The target is a MORN repeat protein from Rhodobacterales.

Target sequence: MRALVLTALLAATPALAETPLSAAEFERIVTGRTLSYASSGGEYGAEEYFEGRRVRWSYLDGDCAEGRWYEAGEQICFVYDTIPEVQCWTFYQRDGRLLAKFENDPGVTELYETSRRDGPLICLGPEVGV

Starting binder sequence: DEEQERKILRARELLQELAELIAEAEPRLAESGHVDHDDRREVIELYKEVRRELKELAEEDPDSEEVQELKEMYKRLRQMIIQLFRRSQQNQ

Folding the sequences together gives this model.
């Protein structure tokens, strides 16, 4: 008797390339909210989003940076008054939360939305003596 | 010199008052899960006054040992305020 061994081929579905959120989709999601973000290293910062594409960023150290965002192709770029480098990101929505990929140095930084709040950031100004 | 001493005494008094406000807000946060509006306003307003006074002192006499002691107290209270408000936001 020859035993027929049926090898079930588990077809691995190819991972579909995700399309970044458009600026209109991104604006609709974030405007009027404060979103906290984490990296693989833990809590990273929070962004407060205002009407007119204005933003306020904090690394959660009591200091805040005022800025704005704009659309650049598939990217959302941020300019802050106190940070000289323009920062560009692609945004994705996964399981109802934002994922952001840093595009100035791809593959280095990814941020994951951890919470959505309507309250303002804590802005105490720079620490005296630093 | 006498004016410097008055500013140091005022800054110390403000820092002590700020510490009291933080301590008073802590049990309300623990019970309710958020920092109420009055606590937030009072803490932030007093913190900004402390920061202004201490910045002036540090610019006028950066090597003063007493000014450095006040700066260390200020740094500790600043961190306590940040943590207090972070805990409030995490509960929302």
């Amino acid at each position: 008797m020859r035993a027929l061994v049926l090898t079930a081929l588990l077809a691995a579905t190819p991972a579909l390339a995700e399309t970044p959120l458009s600026a209109a989709e991104f604006e609709r999601i974030v405007t009027g909210r404060t979103l906290s973000y984490a990296s693989s290293g833990g809590e990273y910062g929070a962004e407060e989003y205002f009407e007119g594409r204005r933003v306020r960023w904090s690394y959660l150290d009591g200091d805040c940076a005022e800025g704005r965002w704009y659309e650049a192709g598939e990217q959302i770029c941020f300019v802050y008054d106190t940070i000289p480098e323009v920062q560009c990101w692609t945004f994705y929505q996964r399981d109802g939360r934002l994922l952001a990929k840093f595009e100035n140095d791809p593959g280095v930084t990814e941020l994951y939305e951890t919470s959505r709040r309507d309250g303002p950031l804590i802005c105490l100004g720079p620490e005296v003596g630093v | 010199d006498e004016e410097q001493e008055r500013k140091i005494l005022r800054a110390r008094e403000l820092l002590q008052e700020l510490a009291e406000l933080i301590a008073e807000a802590e049990p309300r946060l623990a019970e309710s899960g958020h920092v109420d509006h009055d606590d937030r306003r009072e803490v932030i307003e007093l913190y900004k006054e402390v920061r202004r006074e201490l910045k002036e002192l540090a610019e006028e006499d950066p090597d003063s040992e007493e000014v450095q002691e006040l700066k260390e107290m200020y740094k500790r209270l600043r961190q306590m305020i940040i943590q207090l408000f972070r805990r409030s936001q995490q509960n929302q």

All structures and binding effects described here are computed predictions, not measurements.

## Step 1: Lys75Trp

Relative to the starting design, our first reference, Lys75Trp makes the predicted interaction with the target weaker. The binder's Lys75, on helix 3, lies against the target's Glu127, whereas the tryptophan variant cannot be placed reliably. A flexible, positive side chain plausibly suits this acidic neighbour better than a bulky neutral ring. The edit is dropped.

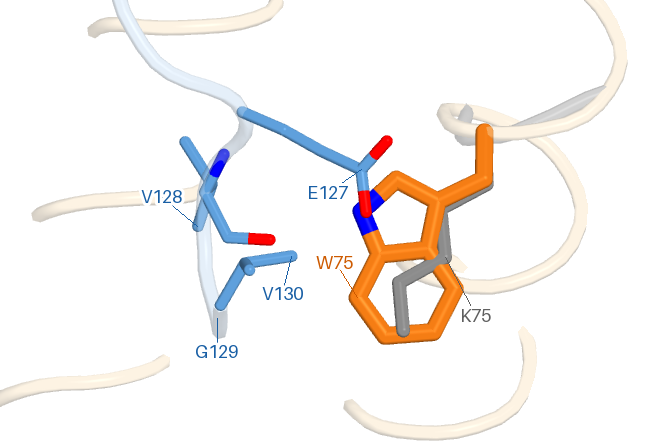
Lys75Trp overlaid on the reference pose, with the old side chain in gray, the new one in orange and target residues Glu127 to Val130 in blue. In every panel, a dashed line is a polar contact in that particular model; the discussion ignores those that don't recur across predictions.

## Step 2: Arg40Gln + Arg51Lys + Arg78Val

With Arg40Gln + Arg51Lys + Arg78Val, predicted binding weakens sharply. In the reference, Arg40 and Arg51 on helix 2 touch the target's Pro120 and Pro126 respectively, and Arg51 hydrogen-bonds to the Pro126 backbone. Arg78, on helix 3, bonds to the target backbone at Asp61 and Gly125, which a valine side chain cannot do. The variant has no dependable bound arrangement, and we cannot tell which edit is responsible. The arginines stay.

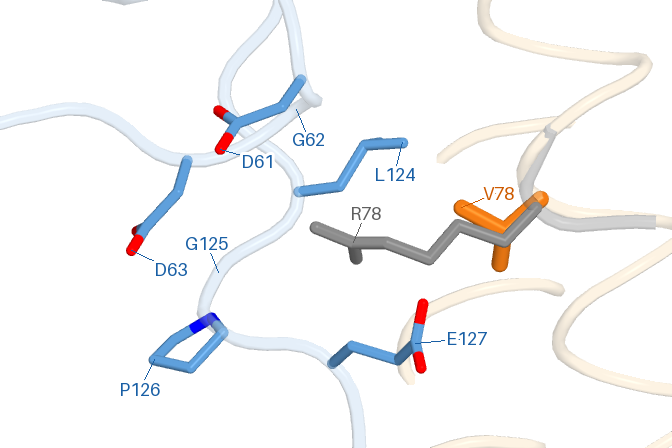
Arg78Val overlaid on the reference pose, near target residues Asp61, Leu124, Gly125 and Glu127.

## Step 3: Gln92Asn

Here the edit is Gln92Asn, and predicted binding holds. The binder's last residue makes no lasting contact with the target as either amide, so shortening it probably disturbs little. The reference keeps Gln92.

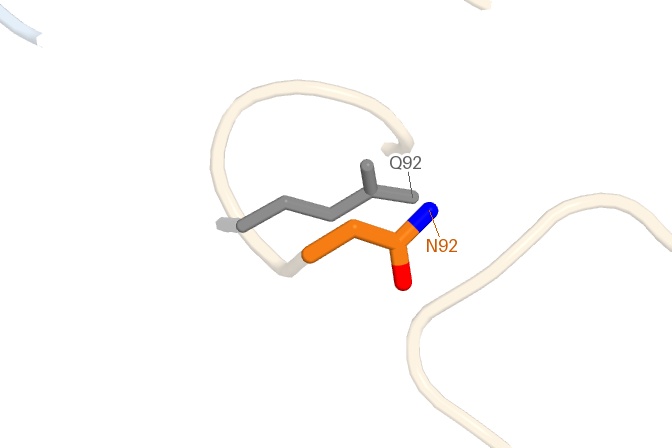
Gln92Asn, with no target residue near enough to be drawn.

## Step 4: Tyr47Leu + Arg86Lys + Gln90Pro

Frankly, the Tyr47Leu + Arg86Lys + Gln90Pro mutant looks like a large setback in the prediction. Beforehand, Tyr47 on helix 2 rests on the target's Leu124, while on helix 3 Arg86 forms a salt bridge with the target's Glu43 and Gln90 grazes its Arg117. Afterwards, the binder's placement is uncertain. Proline lacks a backbone amide hydrogen and may disrupt the end of the helix, although the other edits could contribute. None is kept.

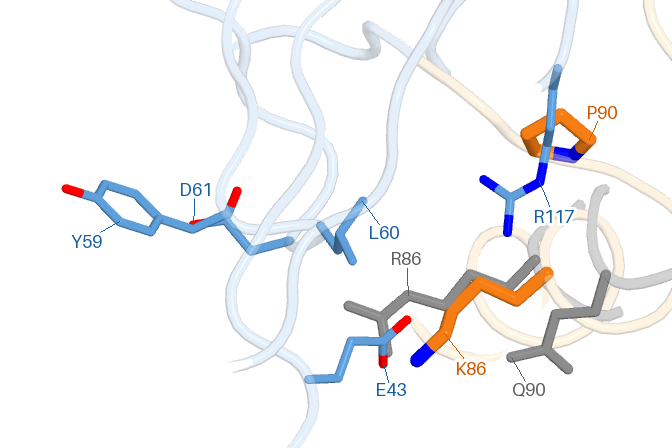
Gln90Pro and Arg86Lys overlaid on the reference pose, near target residues Glu43, Leu60 and Arg117.

## Step 5: Lys75Glu

Compared with the reference, Lys75Glu makes the modelled interaction much weaker. A negative charge replaces the positive one beside the target's Glu127, and no trustworthy complex emerges. Read alongside step 1, this suggests an electrostatic effect: removing the charge hurts, and reversing it hurts more. Lys75 stays.

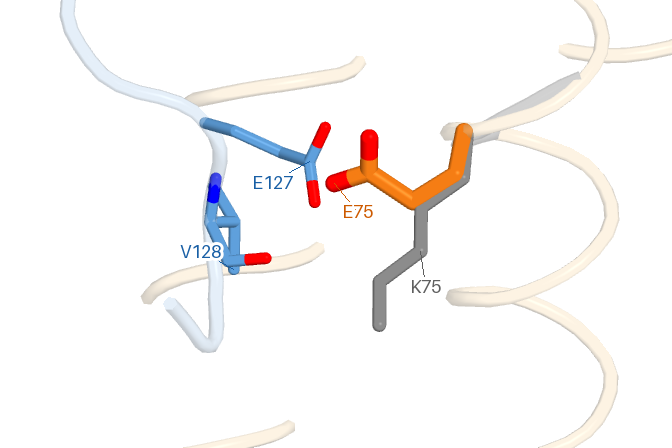
Lys75Glu overlaid on the reference pose, beside target residues Glu127 and Val128.

## Step 6: His37Asn + Phe85Gln + Gln89Met

With His37Asn + Phe85Gln + Gln89Met, predicted binding improves. On helix 2, Asn37 hydrogen-bonds to the target backbone at Asp118, where histidine had no stable contact. On helix 3, Gln85 keeps phenylalanine's contact with the target's Ile122, adds a hydrogen bond to that residue's backbone and reaches the target's Leu60.

Met89 gives up glutamine's hydrogen bonds to the target's Arg117 and Pro120. It instead settles against target residues Ser36, Ala46, Leu60 and Arg117, with its backbone bonding to Ser36. Methionine is flexible and nonpolar, which may help it fit this mixed surface. Elsewhere, the binder's Ile44 gains contact with the target's Pro120 and Ile122. The credit cannot be divided, and all three edits enter the new reference.

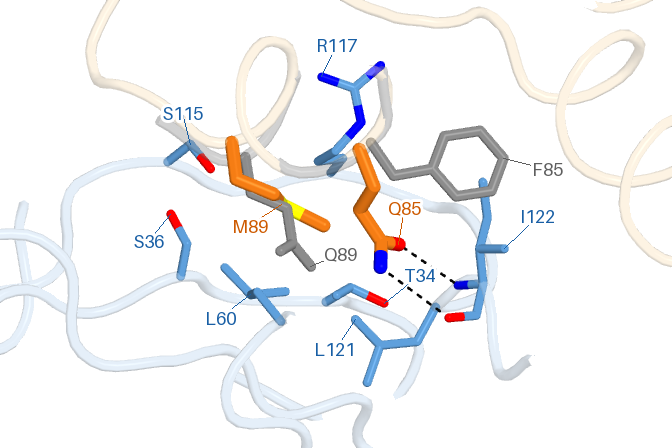
Gln89Met and Phe85Gln, with the old binder overlaid on the new pose, among target residues Ser36, Leu60, Arg117 and Ile122.

## Step 7: Arg40Leu + Ile81Val + Arg86Asp

This step tests Arg40Leu + Ile81Val + Arg86Asp: computed binding worsens greatly. Leu40 touches the target's Ile122 in place of Arg117 and Pro120, while the smaller Val81 on helix 3 keeps the target's Leu124 but loses Ile122. Asp86 forfeits the salt bridge to the target's Glu43 and a hydrogen bond to its Leu60 backbone, as one might expect of a short, acidic replacement for arginine. The binder's Gln85 and Met89 also lose their packing against Leu60. These edits are discarded.

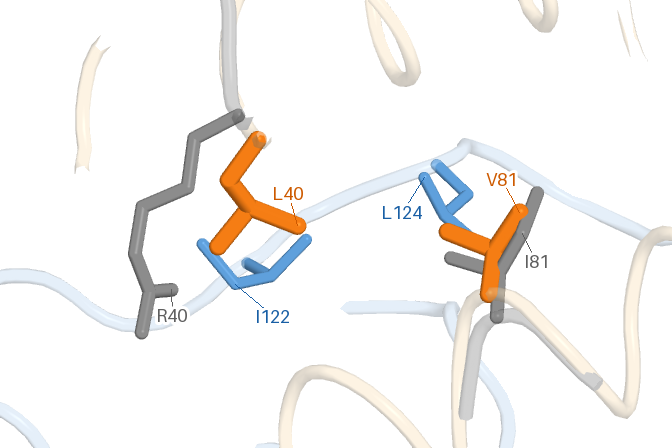
Arg40Leu and Ile81Val, with the old binder overlaid on the new pose, beside target residues Ile122 and Leu124.

## Step 8: Val35Ala

The Val35Ala mutant looks like a wash in the prediction. Neither side chain at this loop position steadily engages the target. Small shifts elsewhere may offset one another: the target's Pro120 exchanges the binder's Ile44 for Asn37, and the binder's Ile82 slips off the target's Leu124. The reference retains Val35.

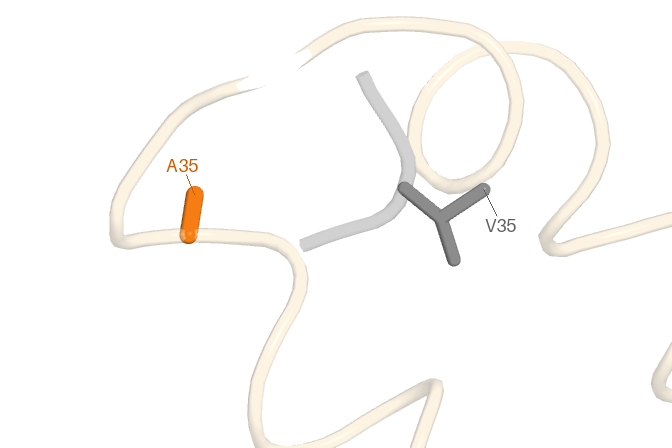
Val35Ala, with the old binder overlaid on the new pose and no target residue close enough to show.

## Step 9: Tyr47Ile

Relative to the reference, Tyr47Ile makes the predicted interaction stronger. Both side chains lie against the target's Leu124, so the visible differences are elsewhere. The binder's Asn37, Val43 and Leu54 gain contact with the target's Gly119, Ile122 and Val128 respectively, while the binder's Tyr74 loses its hold on Glu127 and Val128. A more compact hydrophobic side chain may let helix 2 sit better along this target loop. Ile47 is carried forward.

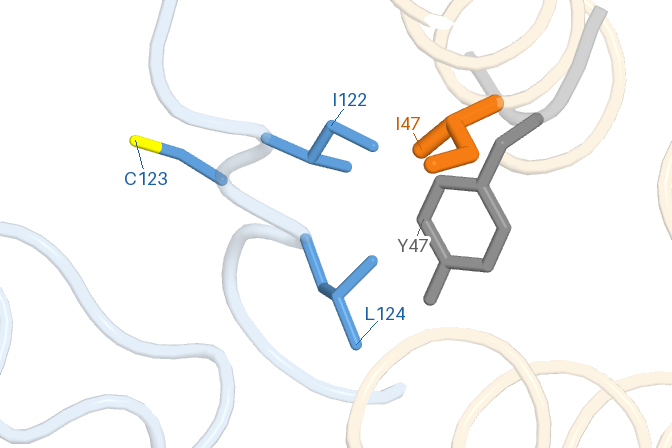
Tyr47Ile beside target residues Ile122, Cys123 and Leu124.

## Step 10: Arg40Gln

With Arg40Gln, modelled binding weakens severely. The binder's Arg40 sits close to the target's Arg117, so you might expect removing its charge to help. Gln40 even hydrogen-bonds to Arg117 and still touches the target's Pro120 and Ile122. It does lose arginine's packing against Arg117, but the contacts do not really explain so large a drop. Arg40 stays.

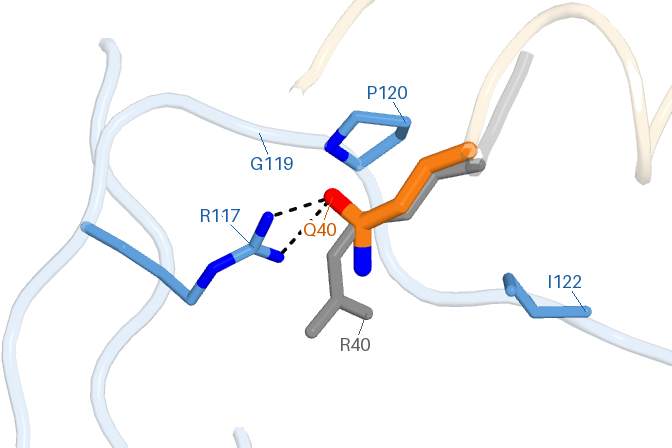
Arg40Gln among target residues Arg117, Gly119, Pro120 and Ile122.

## Step 11: Asn37His + Lys75Met + Ile81Arg

The edits here are Asn37His + Lys75Met + Ile81Arg, and predicted binding becomes far worse. In the reference, Asn37 touches the target's Gly119, Lys75 only brushes its Glu127 and Val130, and Ile81 nestles against its Ile122 and Leu124. The variant finds no convincing position. Putting a long, charged arginine against that hydrophobic pair is a likely cost, though it is not tested alone. The reference is unchanged.

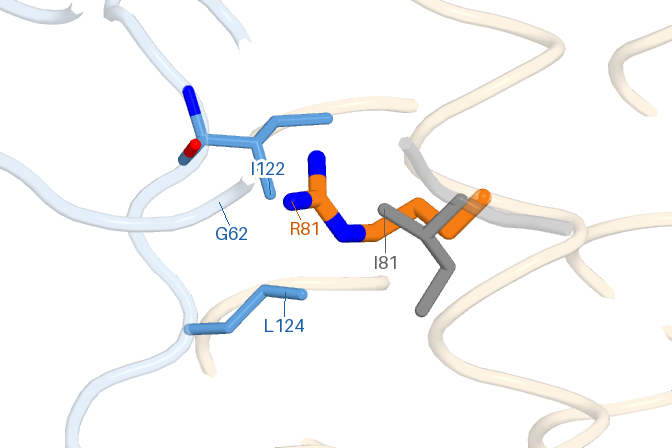
Ile81Arg overlaid on the reference pose, near target residues Gly62, Ile122 and Leu124.

## Step 12: Arg40Glu + Arg51Lys + Ile82Glu

Honestly, the Arg40Glu + Arg51Lys + Ile82Glu mutant looks like a major loss in predicted binding. Glutamate at binder position 40 might seem a good partner for the target's Arg117, but step 10 already suggests that the arginine is hard to replace. Ile82Glu also puts a negative charge on helix 3 where isoleucine touches the target's acidic Asp61, along with Gly62 and Leu124. With no reliable model of this complex, these remain guesses, and Lys51 may share the blame. Nothing is retained.

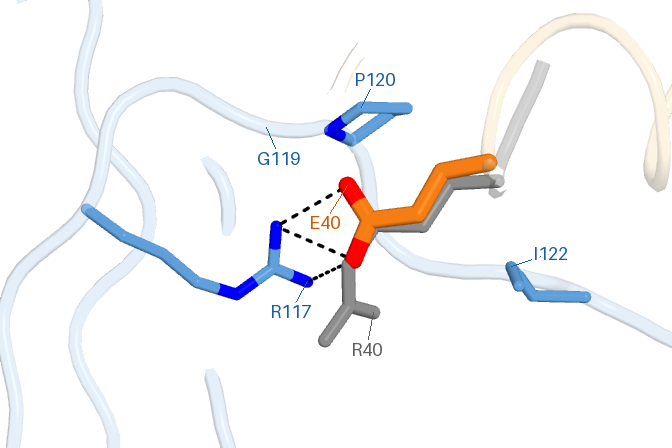
Arg40Glu with target residues Arg117, Gly119, Pro120 and Ile122.

## Step 13: Asn37Asp + Arg51Lys + Met73Glu

Against the reference, Asn37Asp + Arg51Lys + Met73Glu makes the computed interaction much weaker. The contacts offer little explanation. Asp37 still touches the target's Gly119 and now bonds to its backbone. Lys51 loses arginine's packing against the target's Gly125, but keeps Val128 and the Pro126 backbone bond, and adds a bond to the Leu124 backbone. Position 73 on helix 3 has no steady target contact either way. Added negative charge may be unwelcome near this acidic target. The edits are set aside.

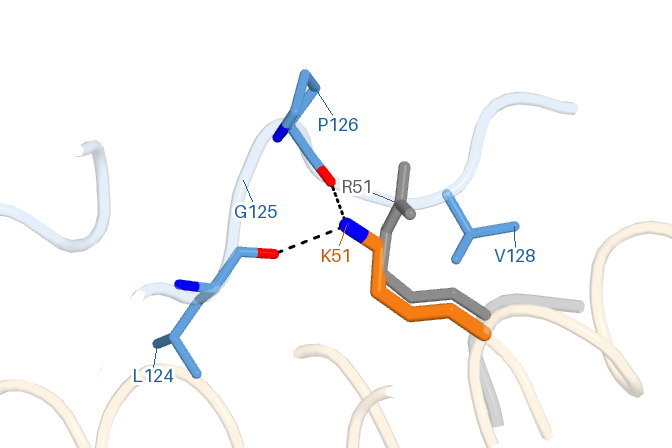
Arg51Lys beside target residues Leu124, Gly125, Pro126 and Val128.

## Step 14: Ile82Val + Ser88Leu + Gln90Phe

With Ile82Val + Ser88Leu + Gln90Phe, binding is predicted to improve. All three sit on helix 3. Where Gln90 only skims the target's Glu43, Phe90 lies across target residues Ser36, Glu43, Gly45 and Leu60; glycine, having no side chain, can leave room for a flat ring. Leu88 replaces an unengaged serine, leaning on the target's Arg117 and hydrogen-bonding to it through the binder backbone. Val82 keeps the target's Asp61 but loses Gly62 and Leu124.

Elsewhere, the binder's Gly33, Arg40 and Arg86 gain hydrogen bonds to the target's Arg117, Pro120 and Tyr59 respectively, and Arg40 no longer crowds Arg117. Broader packing at the helix end probably helps, though no edit is isolated. All three join the reference.

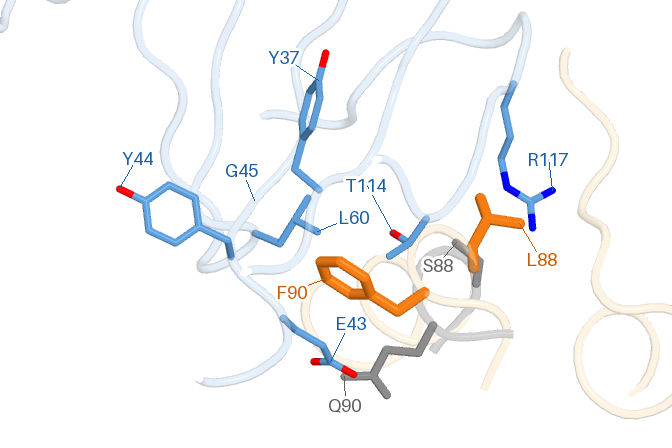
Gln90Phe and Ser88Leu among target residues Glu43, Gly45, Leu60 and Arg117.

## Step 15: Leu46Ala + Lys71Ala + Phe90Ala

For Leu46Ala + Lys71Ala + Phe90Ala, the prediction is that binding worsens greatly. Binder position 46 has no stable target contact before or after, and position 71 trades glancing contact with the target's Val128 and Gly129 for packing against Val130. Ala90 loses the whole patch that phenylalanine covers, and the binder's Arg40 and Arg86 lose their bonds to the target's Pro120 and Tyr59. The missing ring is the likeliest cause, although the other alanines could affect the binder's own fold. The reference stands.

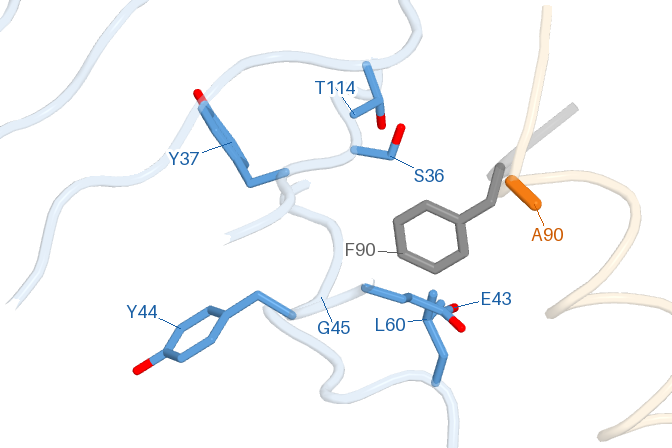
Phe90Ala with target residues Ser36, Glu43, Gly45 and Leu60.

## Step 16: Asn37Leu + Gln85Trp + Met89His

As modelled, the Asn37Leu + Gln85Trp + Met89His mutant looks like a long step backward. The reference's Asn37 hardly meets the target, but Gln85 bonds to the target's Ile122 backbone and Met89 fits among its Thr34, Ser36, Leu60 and Arg117. The variant cannot be positioned with confidence. Tryptophan may be too bulky for the first site, and histidine too rigid and polar for the second. None of the edits is kept.

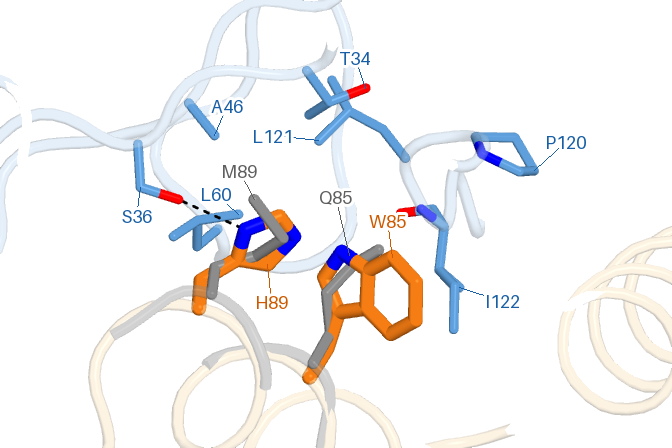
Met89His and Gln85Trp among target residues Thr34, Ser36, Leu60 and Ile122.

## The resulting design

The best design is the reference from step 14, carrying His37Asn + Tyr47Ile + Ile82Val + Phe85Gln + Ser88Leu + Gln89Met + Gln90Phe. It is predicted to bind far better than the starting design, and its interface is modelled with confidence.

Final binder sequence: DEEQERKILRARELLQELAELIAEAEPRLAESGHVDNDDRREVIELIKEVRRELKELAEEDPDSEEVQELKEMYKRLRQMIVQLQRRLMFNQ

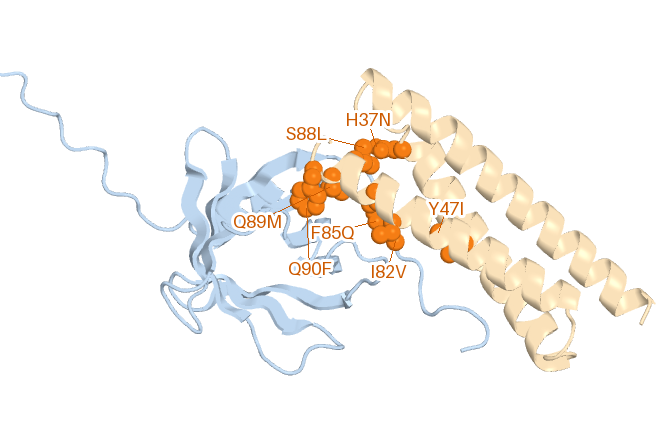
The whole final complex, with the target in pale blue, the binder in pale orange and side chains that differ from the start as orange spheres.

Along the target loop from Pro120 to Val128, the predictions favor mostly aliphatic packing from the binder's Val43, Ile44, Ile47, Leu54 and Ile81. Isoleucine over tyrosine at position 47 is the only gain traced to a single edit. Around this packing, the binder's long polar Arg40, Arg51, Arg78 and Gln85 hydrogen-bond to the loop's backbone.

At the end of helix 3, the predictions favor large nonpolar side chains: Leu88 against the target's Arg117, and Met89 and Phe90 on the surface around its Ser36 and Leu60. The binder's Arg86 supplies a salt bridge to the target's Glu43. These preferences come from grouped edits, so their individual weights are uncertain.

The clearest things to avoid are glutamine in place of the binder's Arg40, and glutamate or tryptophan in place of Lys75. More tentatively, the predictions favor keeping the other interface arginines, leaving binder positions 81 and 82 uncharged, and avoiding aromatic rings at 85 and 89 and alanine or proline at 90.